Biochemist: The target is phospholipase A2 from Neognathae: MKFLTLLFLLSVGAASADVSPRAMWLFRKLIKCTLPDSHPLLDFNGYGCYCGLGGSGTPVDELDRCCQVHDNCYEQAKKLDSCRFLLDNPYTKSYKYSCSNGEITCSSKNDECSAFICNCDRTAAMCFANTPYNPENKYLDKKKYCQ

The starting minibinder is: NELKEKIKELLKKLFKLLGITDDEEAYRFVQVVYEEAEFDDGGITEEVLKDLIEFLKELIEILER

Predicted starting complex, target first:
Amino acid sequence: MKFLTLLFLLSVGAASADVSPRAMWLFRKLIKCTLPDSHPLLDFNGYGCYCGLGGSGTPVDELDRCCQVHDNCYEQAKKLDSCRFLLDNPYTKSYKYSCSNGEITCSSKNDECSAFICNCDRTAAMCFANTPYNPENKYLDKKKYCQ
Amino acid sequence: NELKEKIKELLKKLFKLLGITDDEEAYRFVQVVYEEAEFDDGGITEEVLKDLIEFLKELIEILER
């Protein structure tokens, strides 16, 4: 029952995106830890070839490469025994973290799957904070530039 | 309180955009967010509620494009 709503949101809510609102909520909180003035959904969703929905082609800049690495990190999480169950899908798994002075700490209370996912998100949030944002790469024509 | 009522308003709008018409499904989504806030050891604070409102507004804006 609870998972029907999450699956529905994944298929419909992101308007062709495979990202659940739960994963977006948590990742958004980590990005705001490192970039407190940002609007993570508005700023990064649809950036380049890899930020937001899926991804293909060659990343168009360093920020897009942060997103590619994050996508790959999630693919690696699916290969962990602790993350291979449907219920442990990285896009729906919660984790514990703290934010202090713009620094993210993934809690030692996390199980293996949650710790891995937390570190995927933490690495991306730090990458975003240390990488230039190029507005011309927002909402690229992916058919043209992401082949 | 006032923040929770705003959240209910935003969730109704979001679920309309998503085509979710079942109140039980809306309730389960809220439970997921509530479980995240409880897990943070701070519970559901005013700061968490304000941040959730901002998240919902951003998501609605993306979907309305």
């Amino acid at each position: 029952m609870k998972f029907l709503t999450l699956l529905f949101l994944l298929s419909v809510g992101a308007a062709s995106a495979d990202v659940s609102p739960r994963a977006m909520w948590l990742f958004r909180k980590l990005i705001k830890c490192t970039l407190p003035d940002s609007h993570p959904l508005l700023d990064f969703n649809g950036y380049g070839c890899y930020c937001g929905l899926g991804g293909s082609g060659t990343p168009v800049d360093e920020l897009d490469r942060c997103c590619q690495v994050h996508d790959n990190c999630y693919e690696q999480a699916k290969k962990l025994d602790s993350c291979r169950f449907l219920l442990d899908n990285p896009y729906t798994k919660s984790y514990k973290y703290s934010c202090s002075n713009g620094e993210i700490t993934c809690s030692s209370k996390n199980d293996e799957c949650s710790a891995f996912i937390c570190n995927c998100d933490r690495t991306a949030a730090m990458c975003f904070a240390n990488t230039p944002y190029n507005p011309e790469n927002k909402y690229l024509d992916k058919k043209k530039y992401c082949q | 309180n006032e923040l929770k009522e705003k959240i209910k308003e935003l969730l109704k709008k979001l679920f309309k955009l998503l085509g979710i018409t079942d109140d039980e499904e809306a309730y389960r989504f809220v439970q997921v967010v509530y479980e995240e806030a409880e897990f943070d050891d701070g519970g559901i604070t005013e700061e968490v509620l304000k941040d959730l409102i901002e998240f919902l507004k951003e998501l609605i804006e993306i979907l309305e494009r």

All structures and binding effects here are computed rather than measured. What does the binder substitution F39K do?

Structural biologist: F39, in helix 2, has no reliable contacts, since the starting binder cannot be placed confidently. The modelled interaction gets much stronger, making this the working design. K39 hydrogen-bonds to target S94, which a phenylalanine side chain cannot do, and that may help settle the binder.

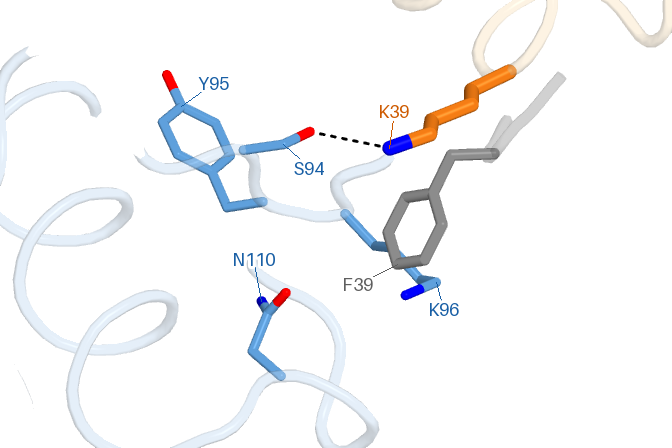
F39K near target S94 and Y95, with the old side chain gray, the new one orange and target residues blue. Only one of the repeated predictions is pictured each time, with dashes for its possible hydrogen bonds; the text counts only contacts that most of the models share.

Biochemist: What about K39N with L59F?

Structural biologist: K39 bonds to target S94, and L59, in helix 3, rests against target L41. The pair is strongly disfavored by the calculation. Placement becomes uncertain; asparagine may be too short or phenylalanine too bulky.

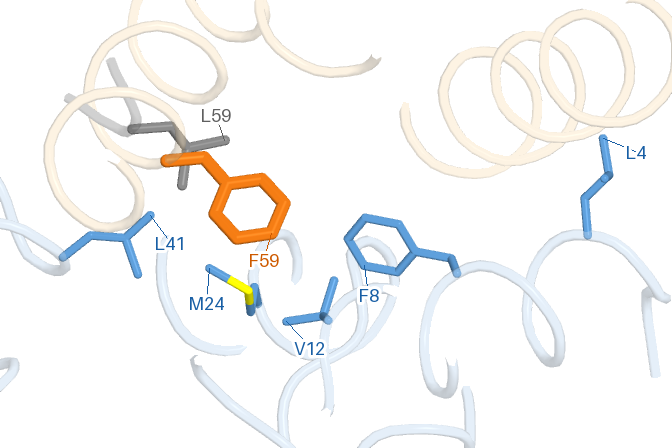
L59F near target M24 and L41.

Biochemist: And F29W?

Structural biologist: F29, in helix 2, touches target F8 and P21. This substitution is predicted to weaken binding. W29 keeps P21 but loses F8 as the binder shifts, perhaps to accommodate the larger ring.

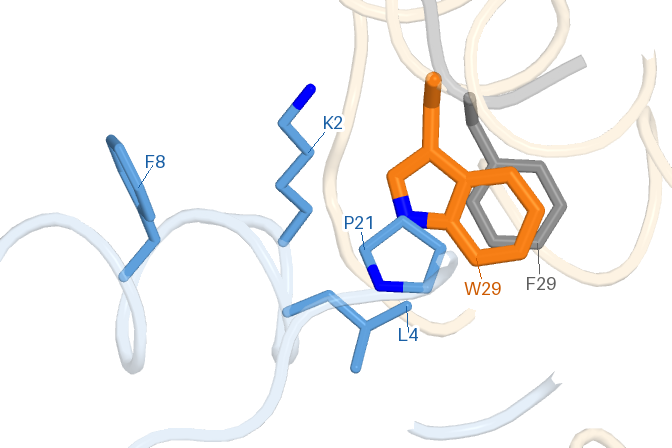
F29W near target F8 and P21.

Biochemist: What happens with V32E?

Structural biologist: V32, in helix 2, lies against target R22. The change is computed to be favorable and is kept. E32 hydrogen-bonds to the R22 backbone, and binder V33 gains contact with target P21, so a polar anchor probably helps seat this helix.

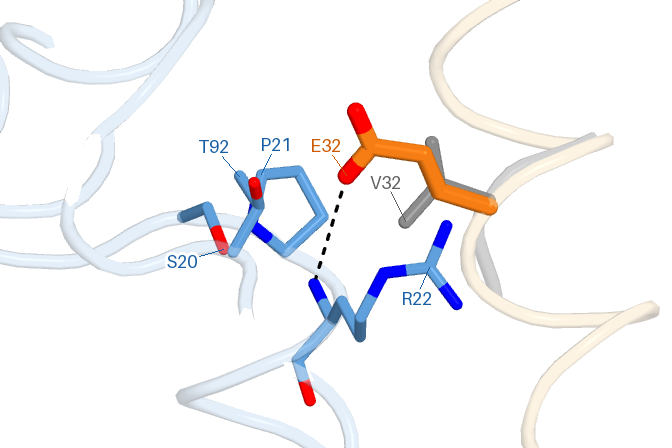
V32E near target P21 and R22.

Biochemist: And A37S?

Structural biologist: A37, in helix 2, sits against target W25. The modelled interaction gets much weaker. Serine only grazes the ring, and other binder residues lose contacts with target P21, L26 and Y97. A hydroxyl probably suits this nonpolar spot poorly.

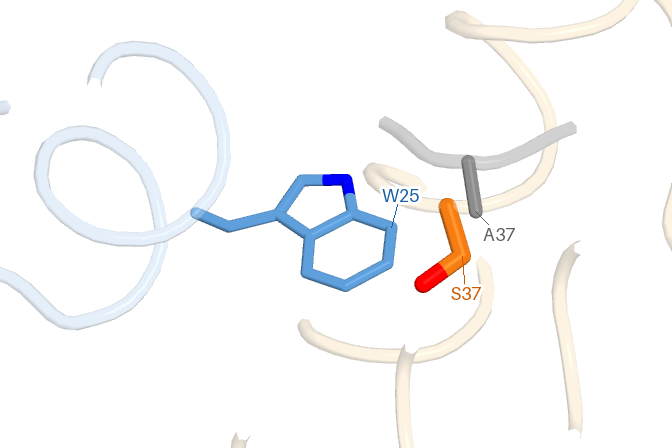
A37S beside target W25.

Biochemist: How about D40V with F55M?

Structural biologist: D40, in helix 2, touches target Y97; F55, in helix 3, meets target M24, W25, R28 and L41. This variant is disfavored by the calculation. Both replacements keep those partners, but despite gains elsewhere, binder A37 loses target W25 and binder D51 loses its salt bridge to target R28. Either substitution could be responsible.

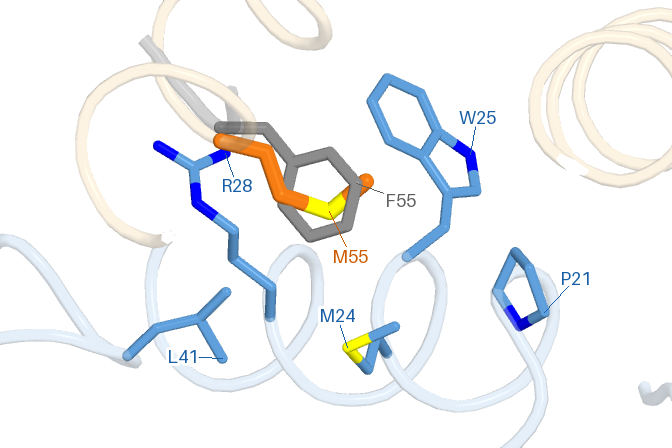
F55M among target M24, W25, R28 and L41.

Biochemist: What does V33L do?

Structural biologist: V33, in helix 2, contacts target P21 and W25. Leucine is predicted to strengthen binding and joins the working design. It touches the same residues, perhaps filling the space better. Binder D40 trades target Y97 for a salt bridge to target K29, while binder D41 and E54 lose salt bridges.

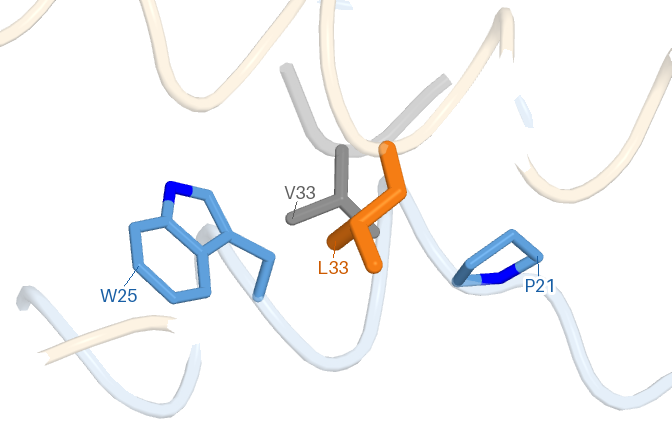
V33L beside target P21 and W25.

Biochemist: And R65E?

Structural biologist: R65, at the binder's tail, leans on target Y139. The modelled interaction is essentially unchanged, so R65 stays. E65 merely brushes target K2, while binder F29 gains target V19. The tail contact seems dispensable.

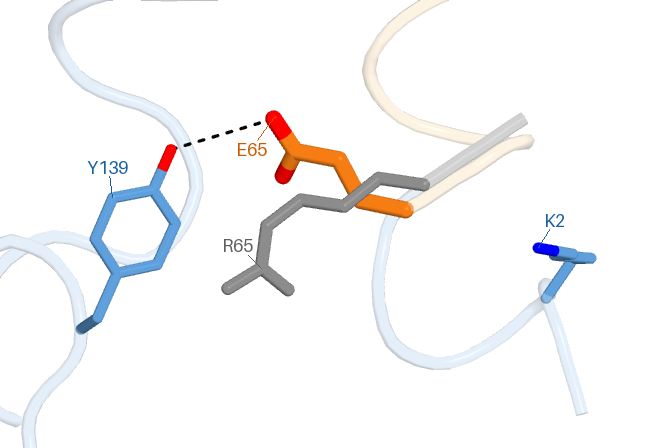
R65E with target K2 and Y139.

Biochemist: What about L52F with F55W?

Structural biologist: Both helix 3 residues touch target W25, and F55 also meets target M24, R28 and L41. The combination is computed to be highly unfavorable. No dependable arrangement emerges, possibly because larger side chains overcrowd the area around W25, though their effects cannot be separated.

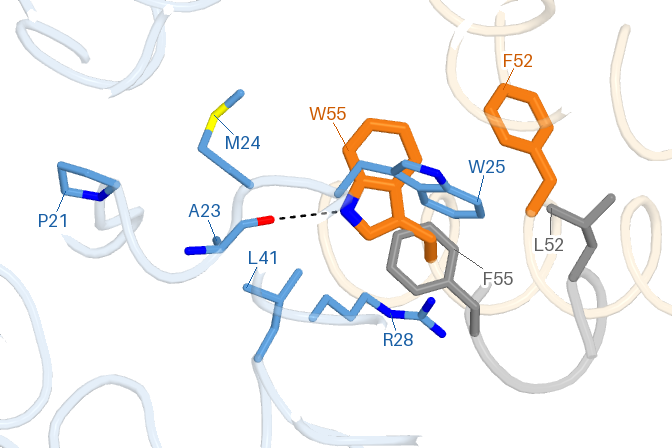
L52F and F55W near target M24, W25 and R28.

Biochemist: And F29W together with E47N?

Structural biologist: F29 now touches target P21; E47, in helix 3, has no consistent partner. The pair is favored by the calculation, and both are carried forward. W29 still meets P21 and N47 remains unengaged, so the contacts don't explain it. Since F29W alone was disfavored earlier, either E47N or the intervening substitutions at 32 and 33 may matter.

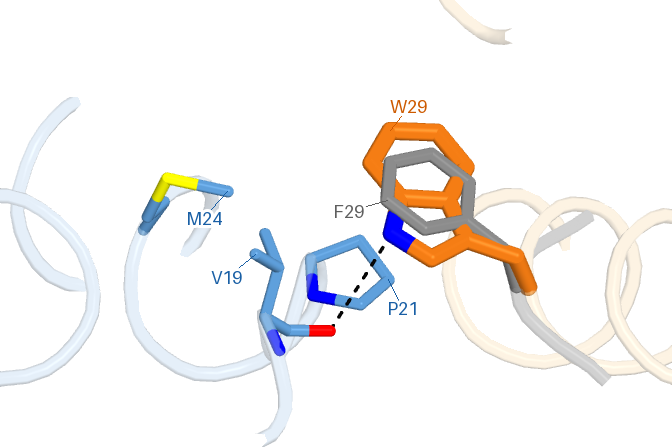
F29W near target V19, P21 and M24.

Biochemist: How does E32D fare?

Structural biologist: E32 touches target P21 and R22, forming a salt bridge with the latter. Predicted binding stays about level, and E32 remains. Aspartate loses P21 but keeps the bridge, suggesting that charge matters more than length here.

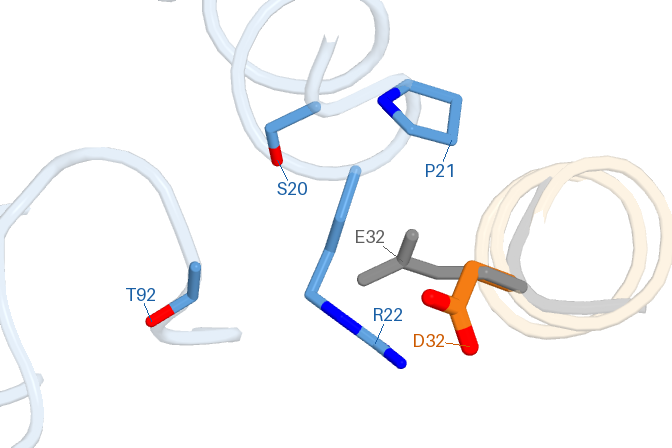
E32D near target P21 and R22.

Biochemist: And W29T?

Structural biologist: W29 rests on target P21. Threonine is predicted to weaken binding greatly. It still reaches P21, but binder E32 and L33 lose that proline, and E32 loses its salt bridge, despite new helix 3 contacts. A large ring may help position helix 2.

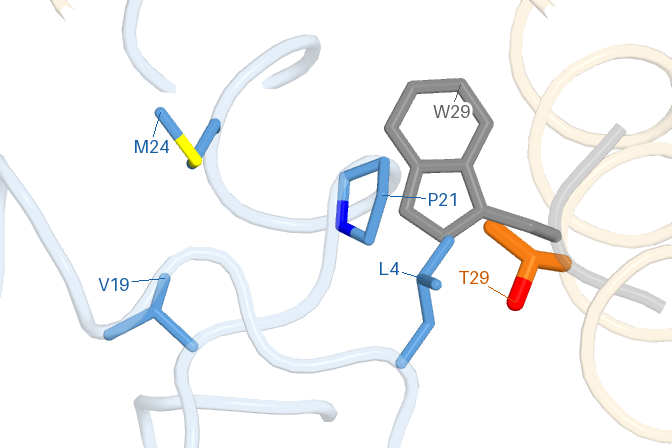
W29T near target V19, P21 and M24.

Biochemist: What happens with E54L?

Structural biologist: E54, in helix 3, only skims target R28. The calculation strongly disfavors this variant. L54 settles against target L41 and L42 in a shifted pose, where binder E35 loses its bridge to target R22 and binder K39 approaches the like-charged target K29. The new hydrophobic contact may pull the binder out of register.

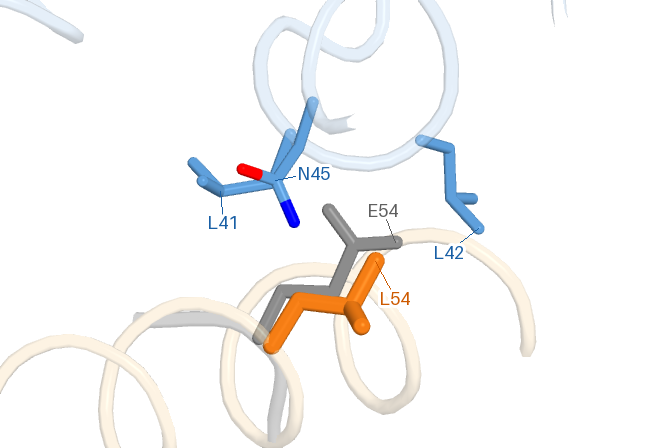
E54L near target L41, L42 and N45, with the earlier binder overlaid on the variant's pose.

Biochemist: And E32A with L33H?

Structural biologist: Both touch target P21; E32 also pairs with target R22, and L33 meets target W25. The modelled interaction gets far weaker, with no trustworthy placement. Removing the charge, putting a polar ring in a nonpolar contact, or both could explain it.

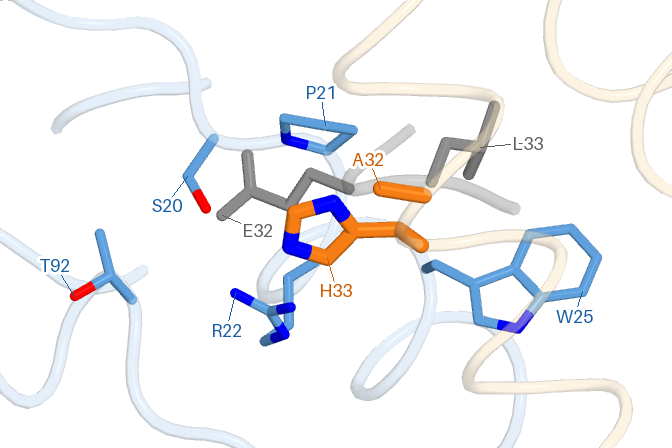
E32A and L33H near target P21, R22 and W25, with the variant overlaid on the earlier pose.

Biochemist: What about A37G?

Structural biologist: A37 contacts target W25. Glycine is computed to be very unfavorable. It makes no lasting contact, and the binder shifts, gaining target F3 and L7 while its E32 and L33 leave target P21. Taken with A37S, this suggests that alanine's small nonpolar side chain fits W25 and steadies the helix.

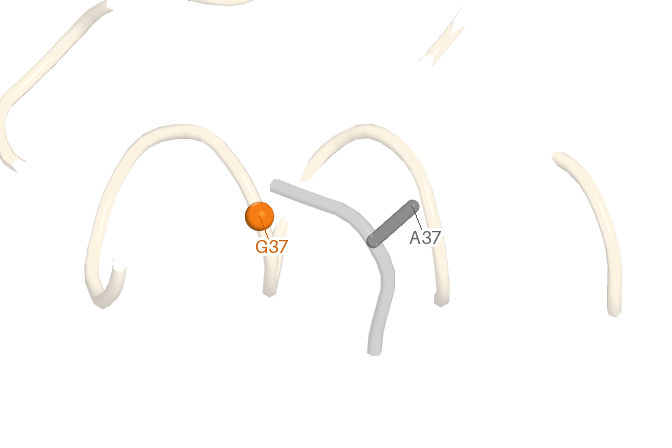
A37G, with the earlier binder overlaid on the variant's pose and no target residue near enough to draw.

Biochemist: And E35D?

Structural biologist: E35, in helix 2, forms a salt bridge with target R22. The calculation shows little preference, so E35 stays. D35 loses the bridge, but binder E32 gains a hydrogen bond to the R22 backbone, which may compensate.

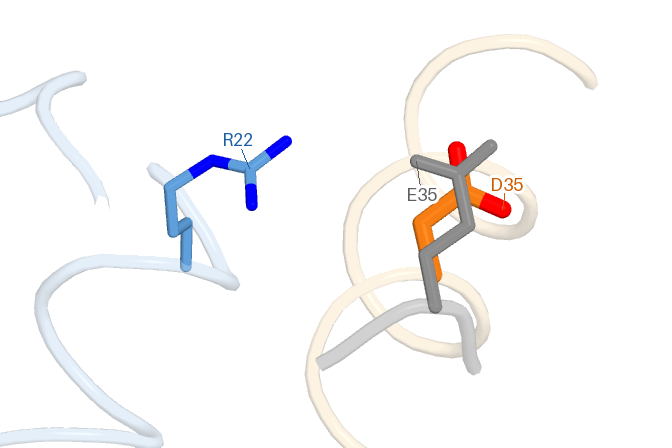
E35D near target R22.

Biochemist: What does E58L do?

Structural biologist: E58, in helix 3, makes a salt bridge to target R28, touches target H39, L41 and L42, and hydrogen-bonds to the backbone of both leucines. The substitution is predicted to weaken binding sharply. The binder adopts a different pose, with L58 against target M24 and L53, probably because leucine cannot supply those polar anchors.

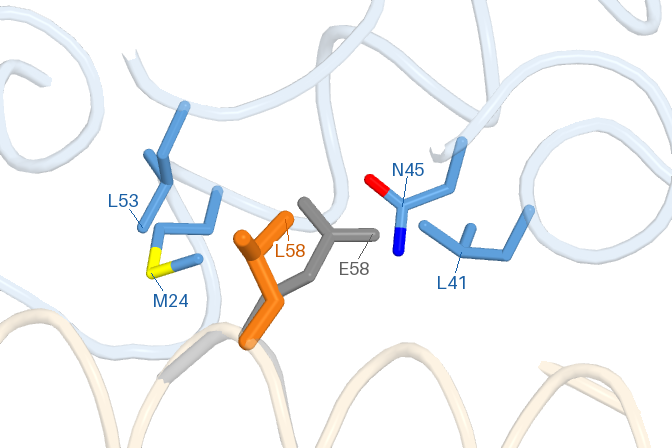
E58L near target M24, L41 and L53, with the earlier binder overlaid on the variant's pose.

Biochemist: And W29F with G42A?

Structural biologist: W29 touches target P21, while G42, in a binder loop, has no regular partner. Together they are heavily disfavored by the calculation. F29 keeps P21 and A42 stays unengaged, but binder E32 loses its bridge to target R22. The smaller ring or a less flexible loop could be responsible.

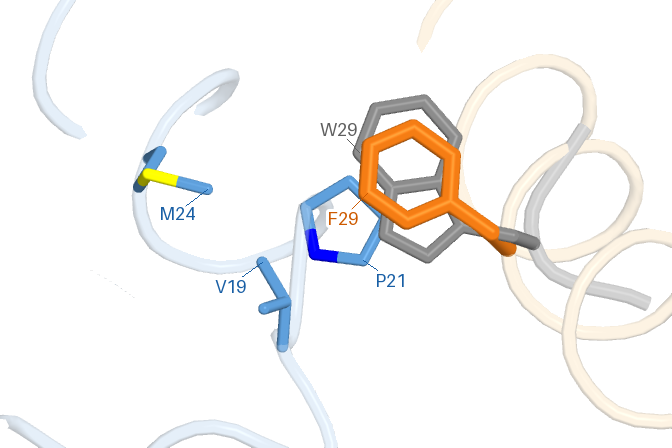
W29F near target V19, P21 and M24.

Biochemist: Which design comes out best overall?

Structural biologist: The one carrying F29W, V32E, V33L, F39K and E47N, with a confidently modelled interface and much stronger predicted binding than the start: NELKEKIKELLKKLFKLLGITDDEEAYRWVQELYEEAEKDDGGITENVLKDLIEFLKELIEILER

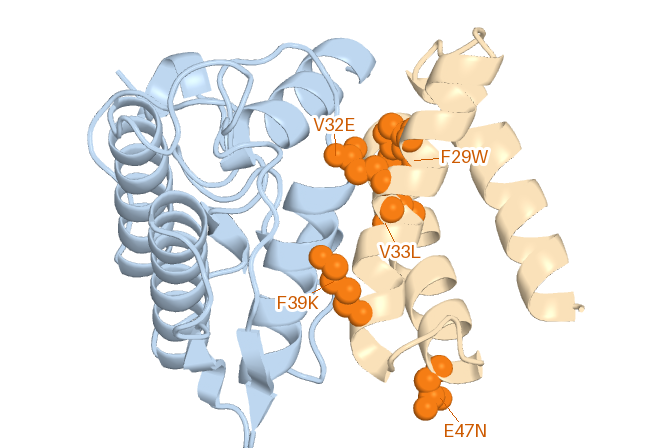
The final complex, with the target pale blue, the binder pale orange and side chains that differ from the start as orange spheres.

Biochemist: What does this target want from a binder?

Structural biologist: The predictions favor a snug nonpolar center around target P21, M24, W25 and L41. The binder supplies an aromatic ring at 29, leucine at 33 and alanine at 37, together with L52 and F55, which were changed only in pairs.

Around that center, they favor polar anchors: an acidic residue at 32 for target R22, lysine at 39 for target S94, and glutamate at 58 for target R28 and the backbone of L41 and L42. Binder E36 also pairs with target R22, and binder D40 and D51 with target K29, while positions 35 and 65 appear more tolerant.

They argue against serine or glycine at 37, threonine at 29, leucine at 54 or 58, and enlarging 52 and 55 together. An added hydrophobic contact appears to be a poor trade when it displaces the binder from its polar anchors.